Student: The target is the type VI secretion system-associated protein TagF, from Paracoccaceae.

Target: MAGFFGKLPSTGDFVTRGLSPAFRAAWDGWITRHVAGRLGAGPEGGLRVRLRSGGRVAGGVVLPGRDRIGRSFPLSLLLVADGLPGPDGLDPWCEAARAAAAVHPEPDALWQALSDIPVPEGDAAAAAPLLLWTGKASAACDPRDPAEALGRLLGTG

Starting minibinder: MSREERLRRARRLLRLVYRARRLYRRGEVDDEEIREILLRLSGYLDDPVARERFDDFIERRNYVGAINALEGFAAGEMFEEGMGKSLQ

Structure prediction before any mutation:
Amino acid sequence: MAGFFGKLPSTGDFVTRGLSPAFRAAWDGWITRHVAGRLGAGPEGGLRVRLRSGGRVAGGVVLPGRDRIGRSFPLSLLLVADGLPGPDGLDPWCEAARAAAAVHPEPDALWQALSDIPVPEGDAAAAAPLLLWTGKASAACDPRDPAEALGRLLGTG
Amino acid sequence: MSREERLRRARRLLRLVYRARRLYRRGEVDDEEIREILLRLSGYLDDPVARERFDDFIERRNYVGAINALEGFAAGEMFEEGMGKSLQ
């Protein structure tokens, strides 16, 4: 249920845990196209996300990431479930996940830590298929054209 | 390119990538052969960030990484289009 994808300081390249190969591939492509070039240092607290994909819901936080050599790519810390709550319900998980990533640079330790965080309960999303937020703002957007929403949330508009 | 054409193109790329991965994993093609296959498949990459990522893997001779980059591009195209449909 909990998983991650991106770059960690302990590894030489991309790493993933706990995500299905199909979801990871799709998420990788979307992050690569829309987020990797825009995230920079990122908002305080990370870029938070909630989306519907393939009849399921994903939610979590996207952080700046670097590998052992210093190459940048976002680190996504995610829950995938049949239902998840909105931002207020997901924020505690996002905070705990972000804290875990700060102290666990190794993939298996990070994955165990994420798996130990209590999973918030919620229904399948009735809201927009893609919701993005930070501590200051939120946006529901068309995933095919997220540039305006990302510009507002990340300050790079 | 229409949304339907993008999806057809993405599905085609994904099928070709799965085949390339299978051949390479089974040892049915060697490093030089997989490199040539992947370079031809890179013609599908119309996004500068995806292209740069793919090229970096090729330069480093990380062909599993290059395959994953192509898969991500194709799956991401289908992911975006699927999410866009559900917004309607």

All structures and outcomes here are a model's predictions, plausible but unverified by measurement.

The binder's G72, in helix 4, only grazes the target's A25 and G29. Does G72A outperform the starting design?

Tutor: Yes, predicted binding is far better, making this variant the reference. A72 rests against the target's D28; its methyl probably fills a small gap and steadies the helix.

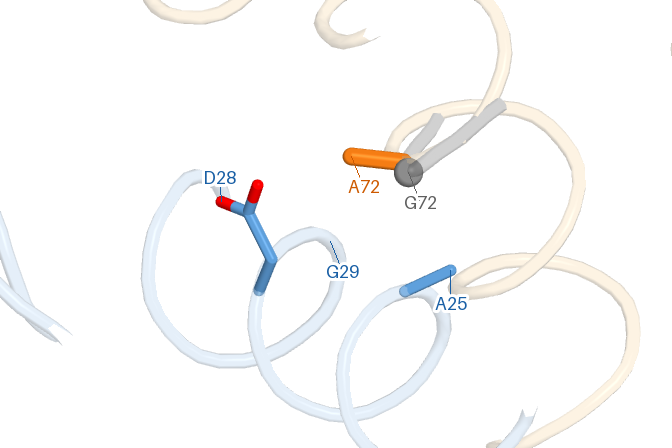
G72A, with the old residue gray, the new one orange, and target A25, D28 and G29 blue. In every panel, a dashed line is a polar contact in that particular model; the text counts only contacts that most of the models share.

Student: Along that helix, F79 nestles among the target's F23, A26, W27, W30, L51 and S53, while E80 engages its W30, R33, H34, P143 and R144. What does A72L/F79I/E80Q do to binding?

Tutor: Predicted binding becomes far weaker, with no reliable placement of the binder. Crowding, a lost ring or a lost charge could each contribute.

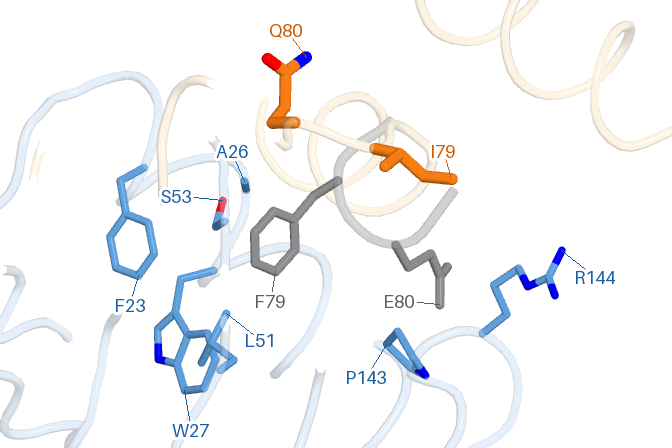
F79I and E80Q laid onto the reference pose, with target F23, W27, L51 and R144.

Student: The binder's loop residue D47 skims target R33, R60 in helix 3 pairs with target D13, and M83 in helix 4 touches target L51 and P143. What's the effect of D47E/R60T/M83E?

Tutor: Negative, in the prediction. The binder shifts, and although E47 meets target R33, neither T60 nor E83 holds a contact. Losing the salt bridge or the hydrophobic packing may be responsible.

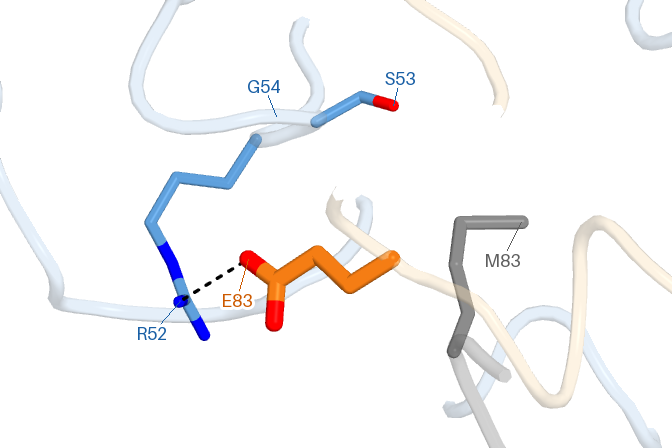
M83E near target R52, S53 and G54, with the old binder laid onto the new pose.

Student: Our A72 lies against the target's D28. Should A72K be avoided?

Tutor: Yes, predicted binding drops sharply, and no convincing complex forms. Lysine could in principle pair with aspartate, but it probably lacks room here.

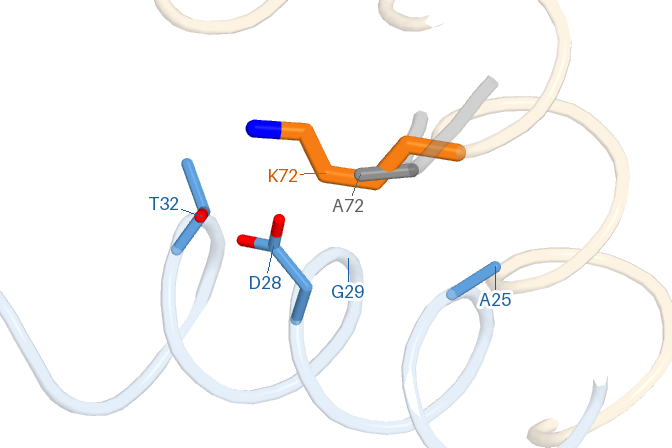
A72K with target A25, D28, G29 and T32.

Student: Our E80 forms a salt bridge with target R33 and a hydrogen bond with target H34. Does E80R cost us anything?

Tutor: Yes, predicted binding suffers. Of that position's target partners, only R144 remains. A positive charge likely fits poorly between the target's arginines.

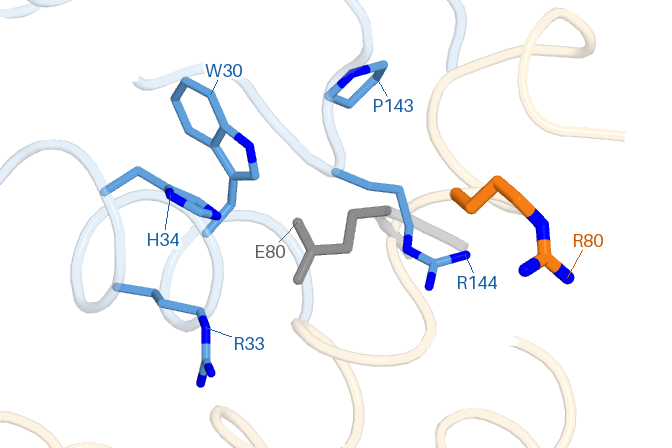
E80R with target W30, R33, H34 and R144.

Student: Our R3, in helix 1, touches target R144; F57, in helix 3, covers target D13 and F14; and F79 fills the aromatic pocket. Does R3W/F57W/F79Y beat the reference?

Tutor: No, it is predicted to bind far worse. Both tryptophans keep the old partners, but Y79 loses the target's F23, W27 and S53. Its hydroxyl may suit that greasy pocket poorly, though this variant doesn't isolate it.

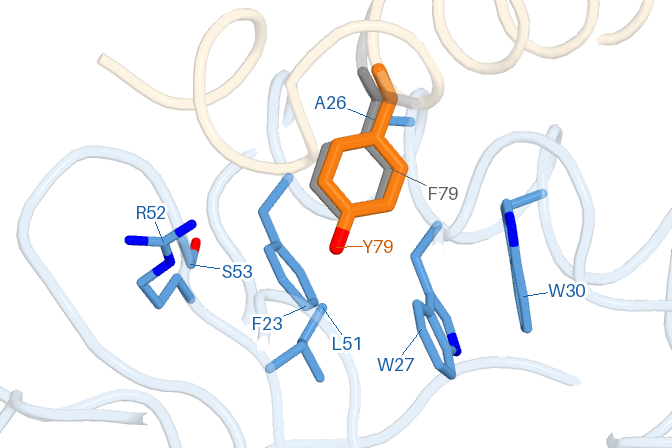
F79Y with target F23, A26, W27, W30 and L51.

Student: Our V49, in helix 3, leans on target T32. What follows from V49I?

Tutor: Predicted binding is essentially unchanged, so the reference stays. I49 also reaches target A36, but our R60 loses its salt bridge; gains and losses may cancel.

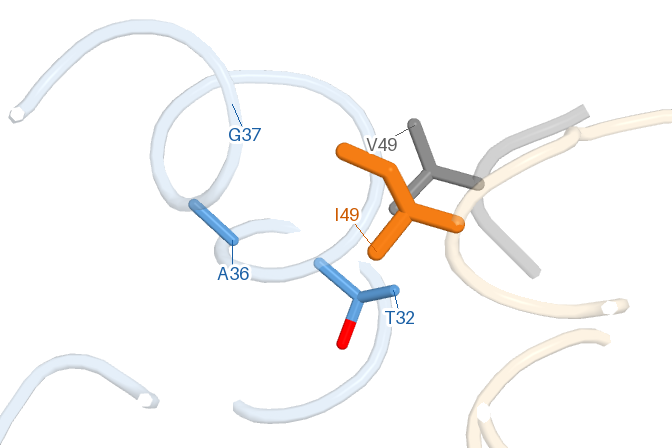
V49I with target T32, A36 and G37.

Student: Back at our A72, beside target D28, what's the effect of A72D?

Tutor: Strongly negative in the model, which finds no dependable binding arrangement. Aspartate probably crowds the site and repels D28.

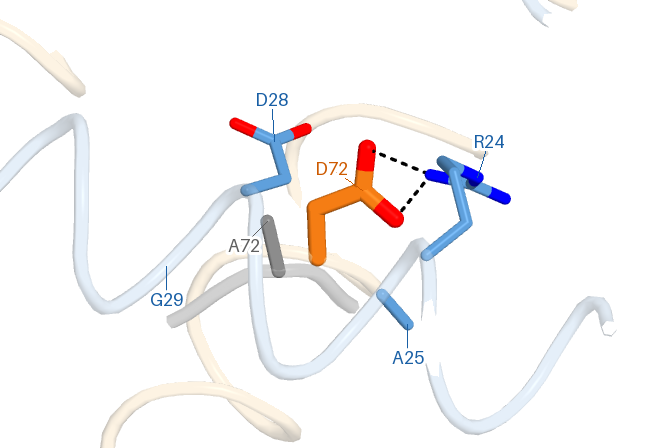
A72D with target R24, A25, D28 and G29.

Student: Our R53, in helix 3, lies on the target's F14, pairs with its D28 and hydrogen-bonds to its T32. Should we avoid R53N?

Tutor: Yes, expected binding falls steeply, and the binder's position becomes uncertain. Short, neutral asparagine presumably cannot do arginine's several jobs.

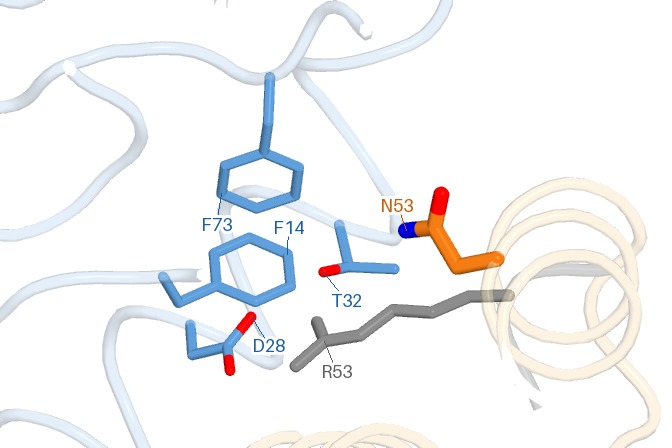
R53N with target F14, D28, T32 and F73.

Student: Does A72Q, changing our contact with target D28, carry a cost?

Tutor: Yes, a large predicted loss, with no trustworthy pose. Glutamine is uncharged, which suggests that size alone is enough to cause trouble.

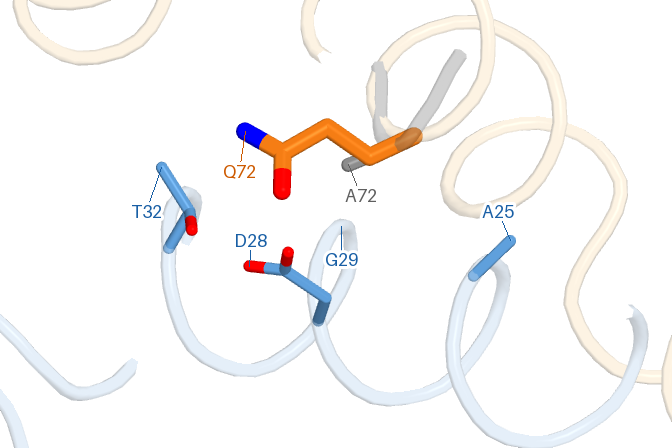
A72Q with target A25, D28, G29 and T32.

Student: Our V49 touches target T32, F57 meets target D13 and F14, and A72 meets target D28. Does V49I/F57H/A72G outperform the reference?

Tutor: No, its predicted binding is much poorer. I49 keeps its partner, H57 loses target D13, our R60 loses its salt bridge, and G72 again hardly reaches the target. Given the first variant, restoring glycine likely explains much of this.

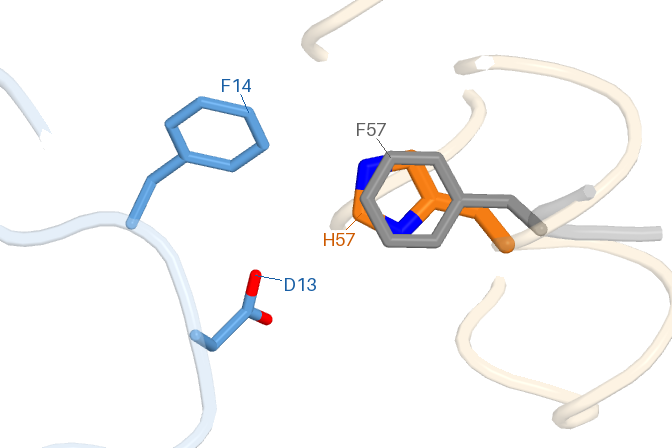
F57H with target D13 and F14.

Student: Our E77, in helix 4, forms a salt bridge with target R33. What consequence does E77I have?

Tutor: Predicted binding becomes stronger, and E77I joins G72A in the reference. I77 merely brushes R33, and our E80 loses its packing against target W30, so the contacts don't explain the gain.

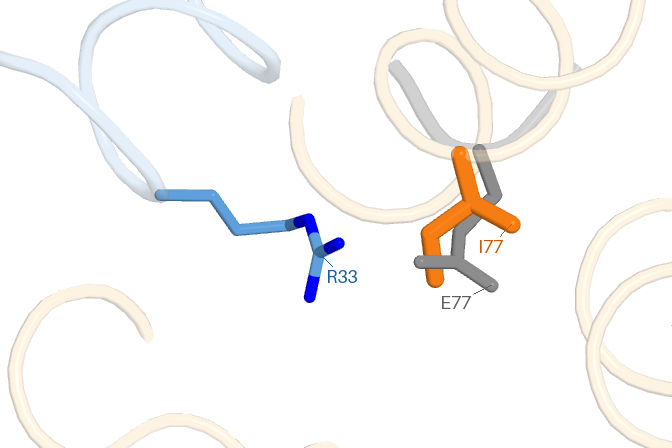
E77I with target R33.

Student: Our A72 still sits against target D28. What's the effect of A72S?

Tutor: Neutral, by prediction, so alanine stays. S72 keeps that contact and hydrogen-bonds to the target's R24 and D28. Serine seems small enough to fit, though its bonds may only repay the cost of shedding water.

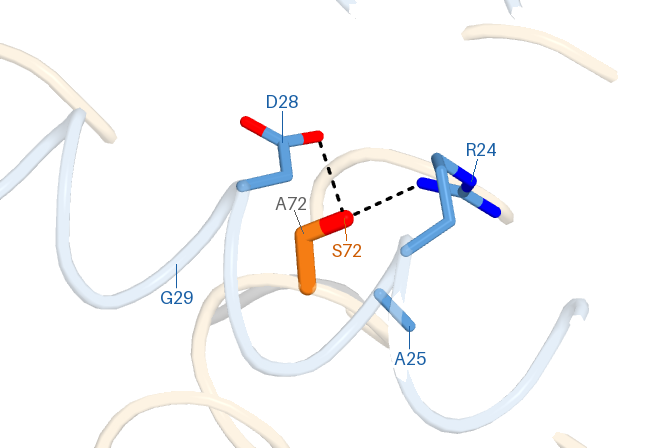
A72S with target R24, A25, D28 and G29.

Student: Our V49 touches target T32. In helix 4, E81 pairs with target R144, and G84 grazes target D142, P143 and R144. Should V49I/E81D/G84A be avoided?

Tutor: No, it boosts predicted binding, and all three mutations enter the reference. I49 keeps its contact, D81 keeps the salt bridge, and A84 settles against target P143 and R144. Alanine may again add packing and helix stability, but no single mutation can take the credit.

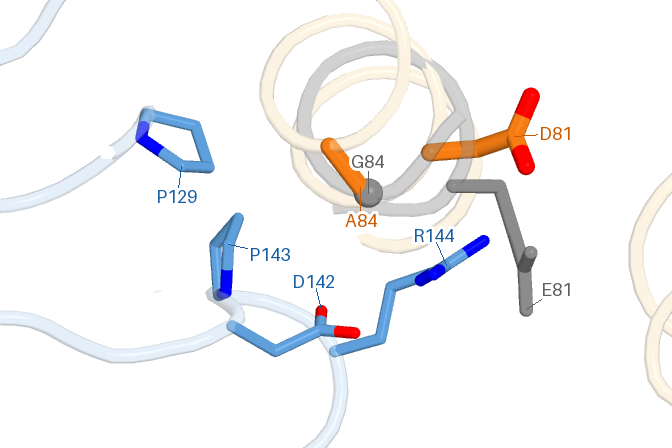
G84A and E81D with target P129, D142, P143 and R144.

Student: Our F57 covers target D13 and F14. Does F57R cost us any binding?

Tutor: No, predicted binding holds, and the reference is unchanged. R57 gives up that packing and sits near the target's similarly charged R71, so the contacts leave this tolerance unexplained.

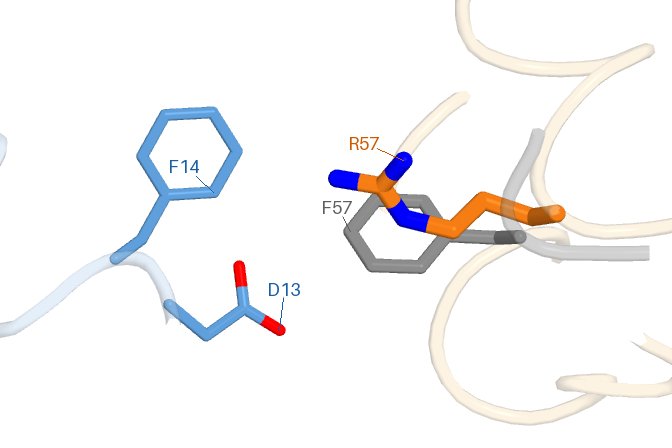
F57R with target D13 and F14.

Student: Our L87, in the tail, lies along the target's A126, A128 and P129. Does L87W outperform the reference?

Tutor: No, they perform alike in the model, and leucine stays. W87 adds target A127, but this loop may be too exposed to reward a larger side chain.

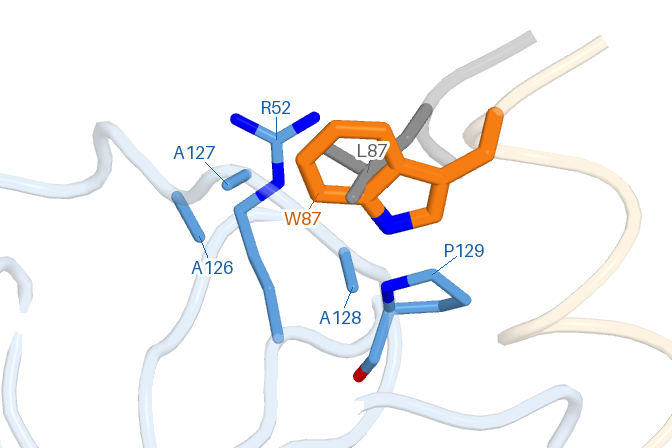
L87W with target A126, A127, A128 and P129.

Student: Our E80 bonds with the target's R33 and H34 and touches its W30, P143 and R144. What does E80D do to binding?

Tutor: Predicted binding weakens. D80 keeps the salt bridge and hydrogen-bonds to target W30, but loses target H34. Glutamate's reach appears to matter along with its charge.

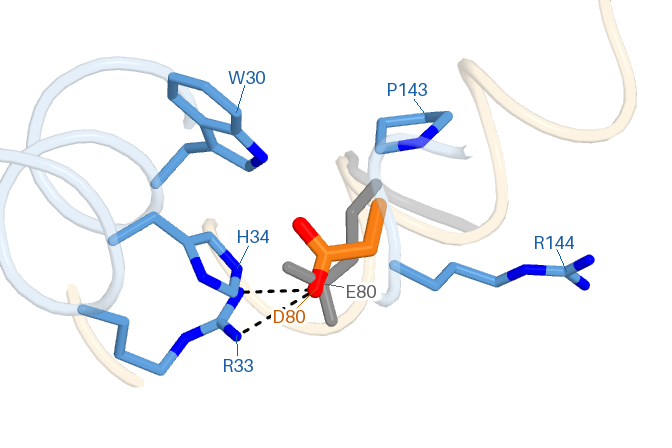
E80D with target W30, R33, H34, P143 and R144.

Student: Which design is best overall?

Tutor: The one carrying V49I/G72A/E77I/E81D/G84A, which is predicted to bind far better than the start, with a confidently modelled interface.

Final design: MSREERLRRARRLLRLVYRARRLYRRGEVDDEEIREILLRLSGYLDDPIARERFDDFIERRNYVGAINALEAFAAGIMFEDGMAKSLQ

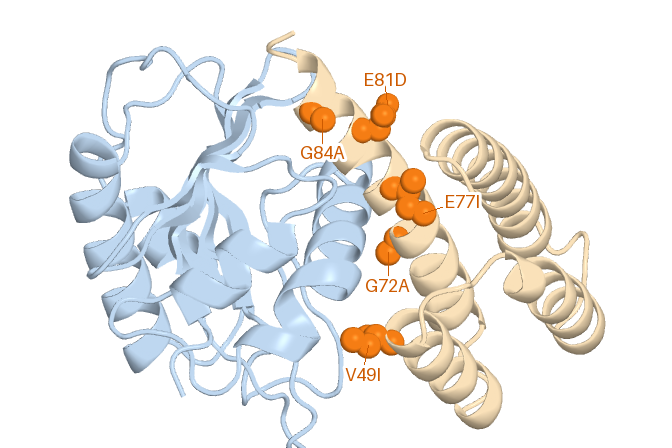
The final complex, with the target pale blue, the binder pale orange, and side chains that differ from the start as orange spheres.

Student: What does this target want from a binder?

Tutor: The predictions favor an interface carried by the binder's helices 3 and 4. They favor arginine at 53, reaching the target's F14, D28 and T32; alanine or serine at 72, close against target D28; and glutamate at 80, spanning target R33 and H34. Phenylalanine at 79 looks worth keeping for the hydrophobic pocket, as do the binder's M83 and R60, although these change only alongside other mutations.

They also prefer isoleucine to glutamate at binder position 77, and favor I49, D81 and A84 as a set. Position 57 tolerates arginine and 87 tolerates tryptophan, without a clear gain. They argue against glycine or anything bulky or charged at 72, against asparagine at 53, and against shortening the side chain or reversing the charge at 80.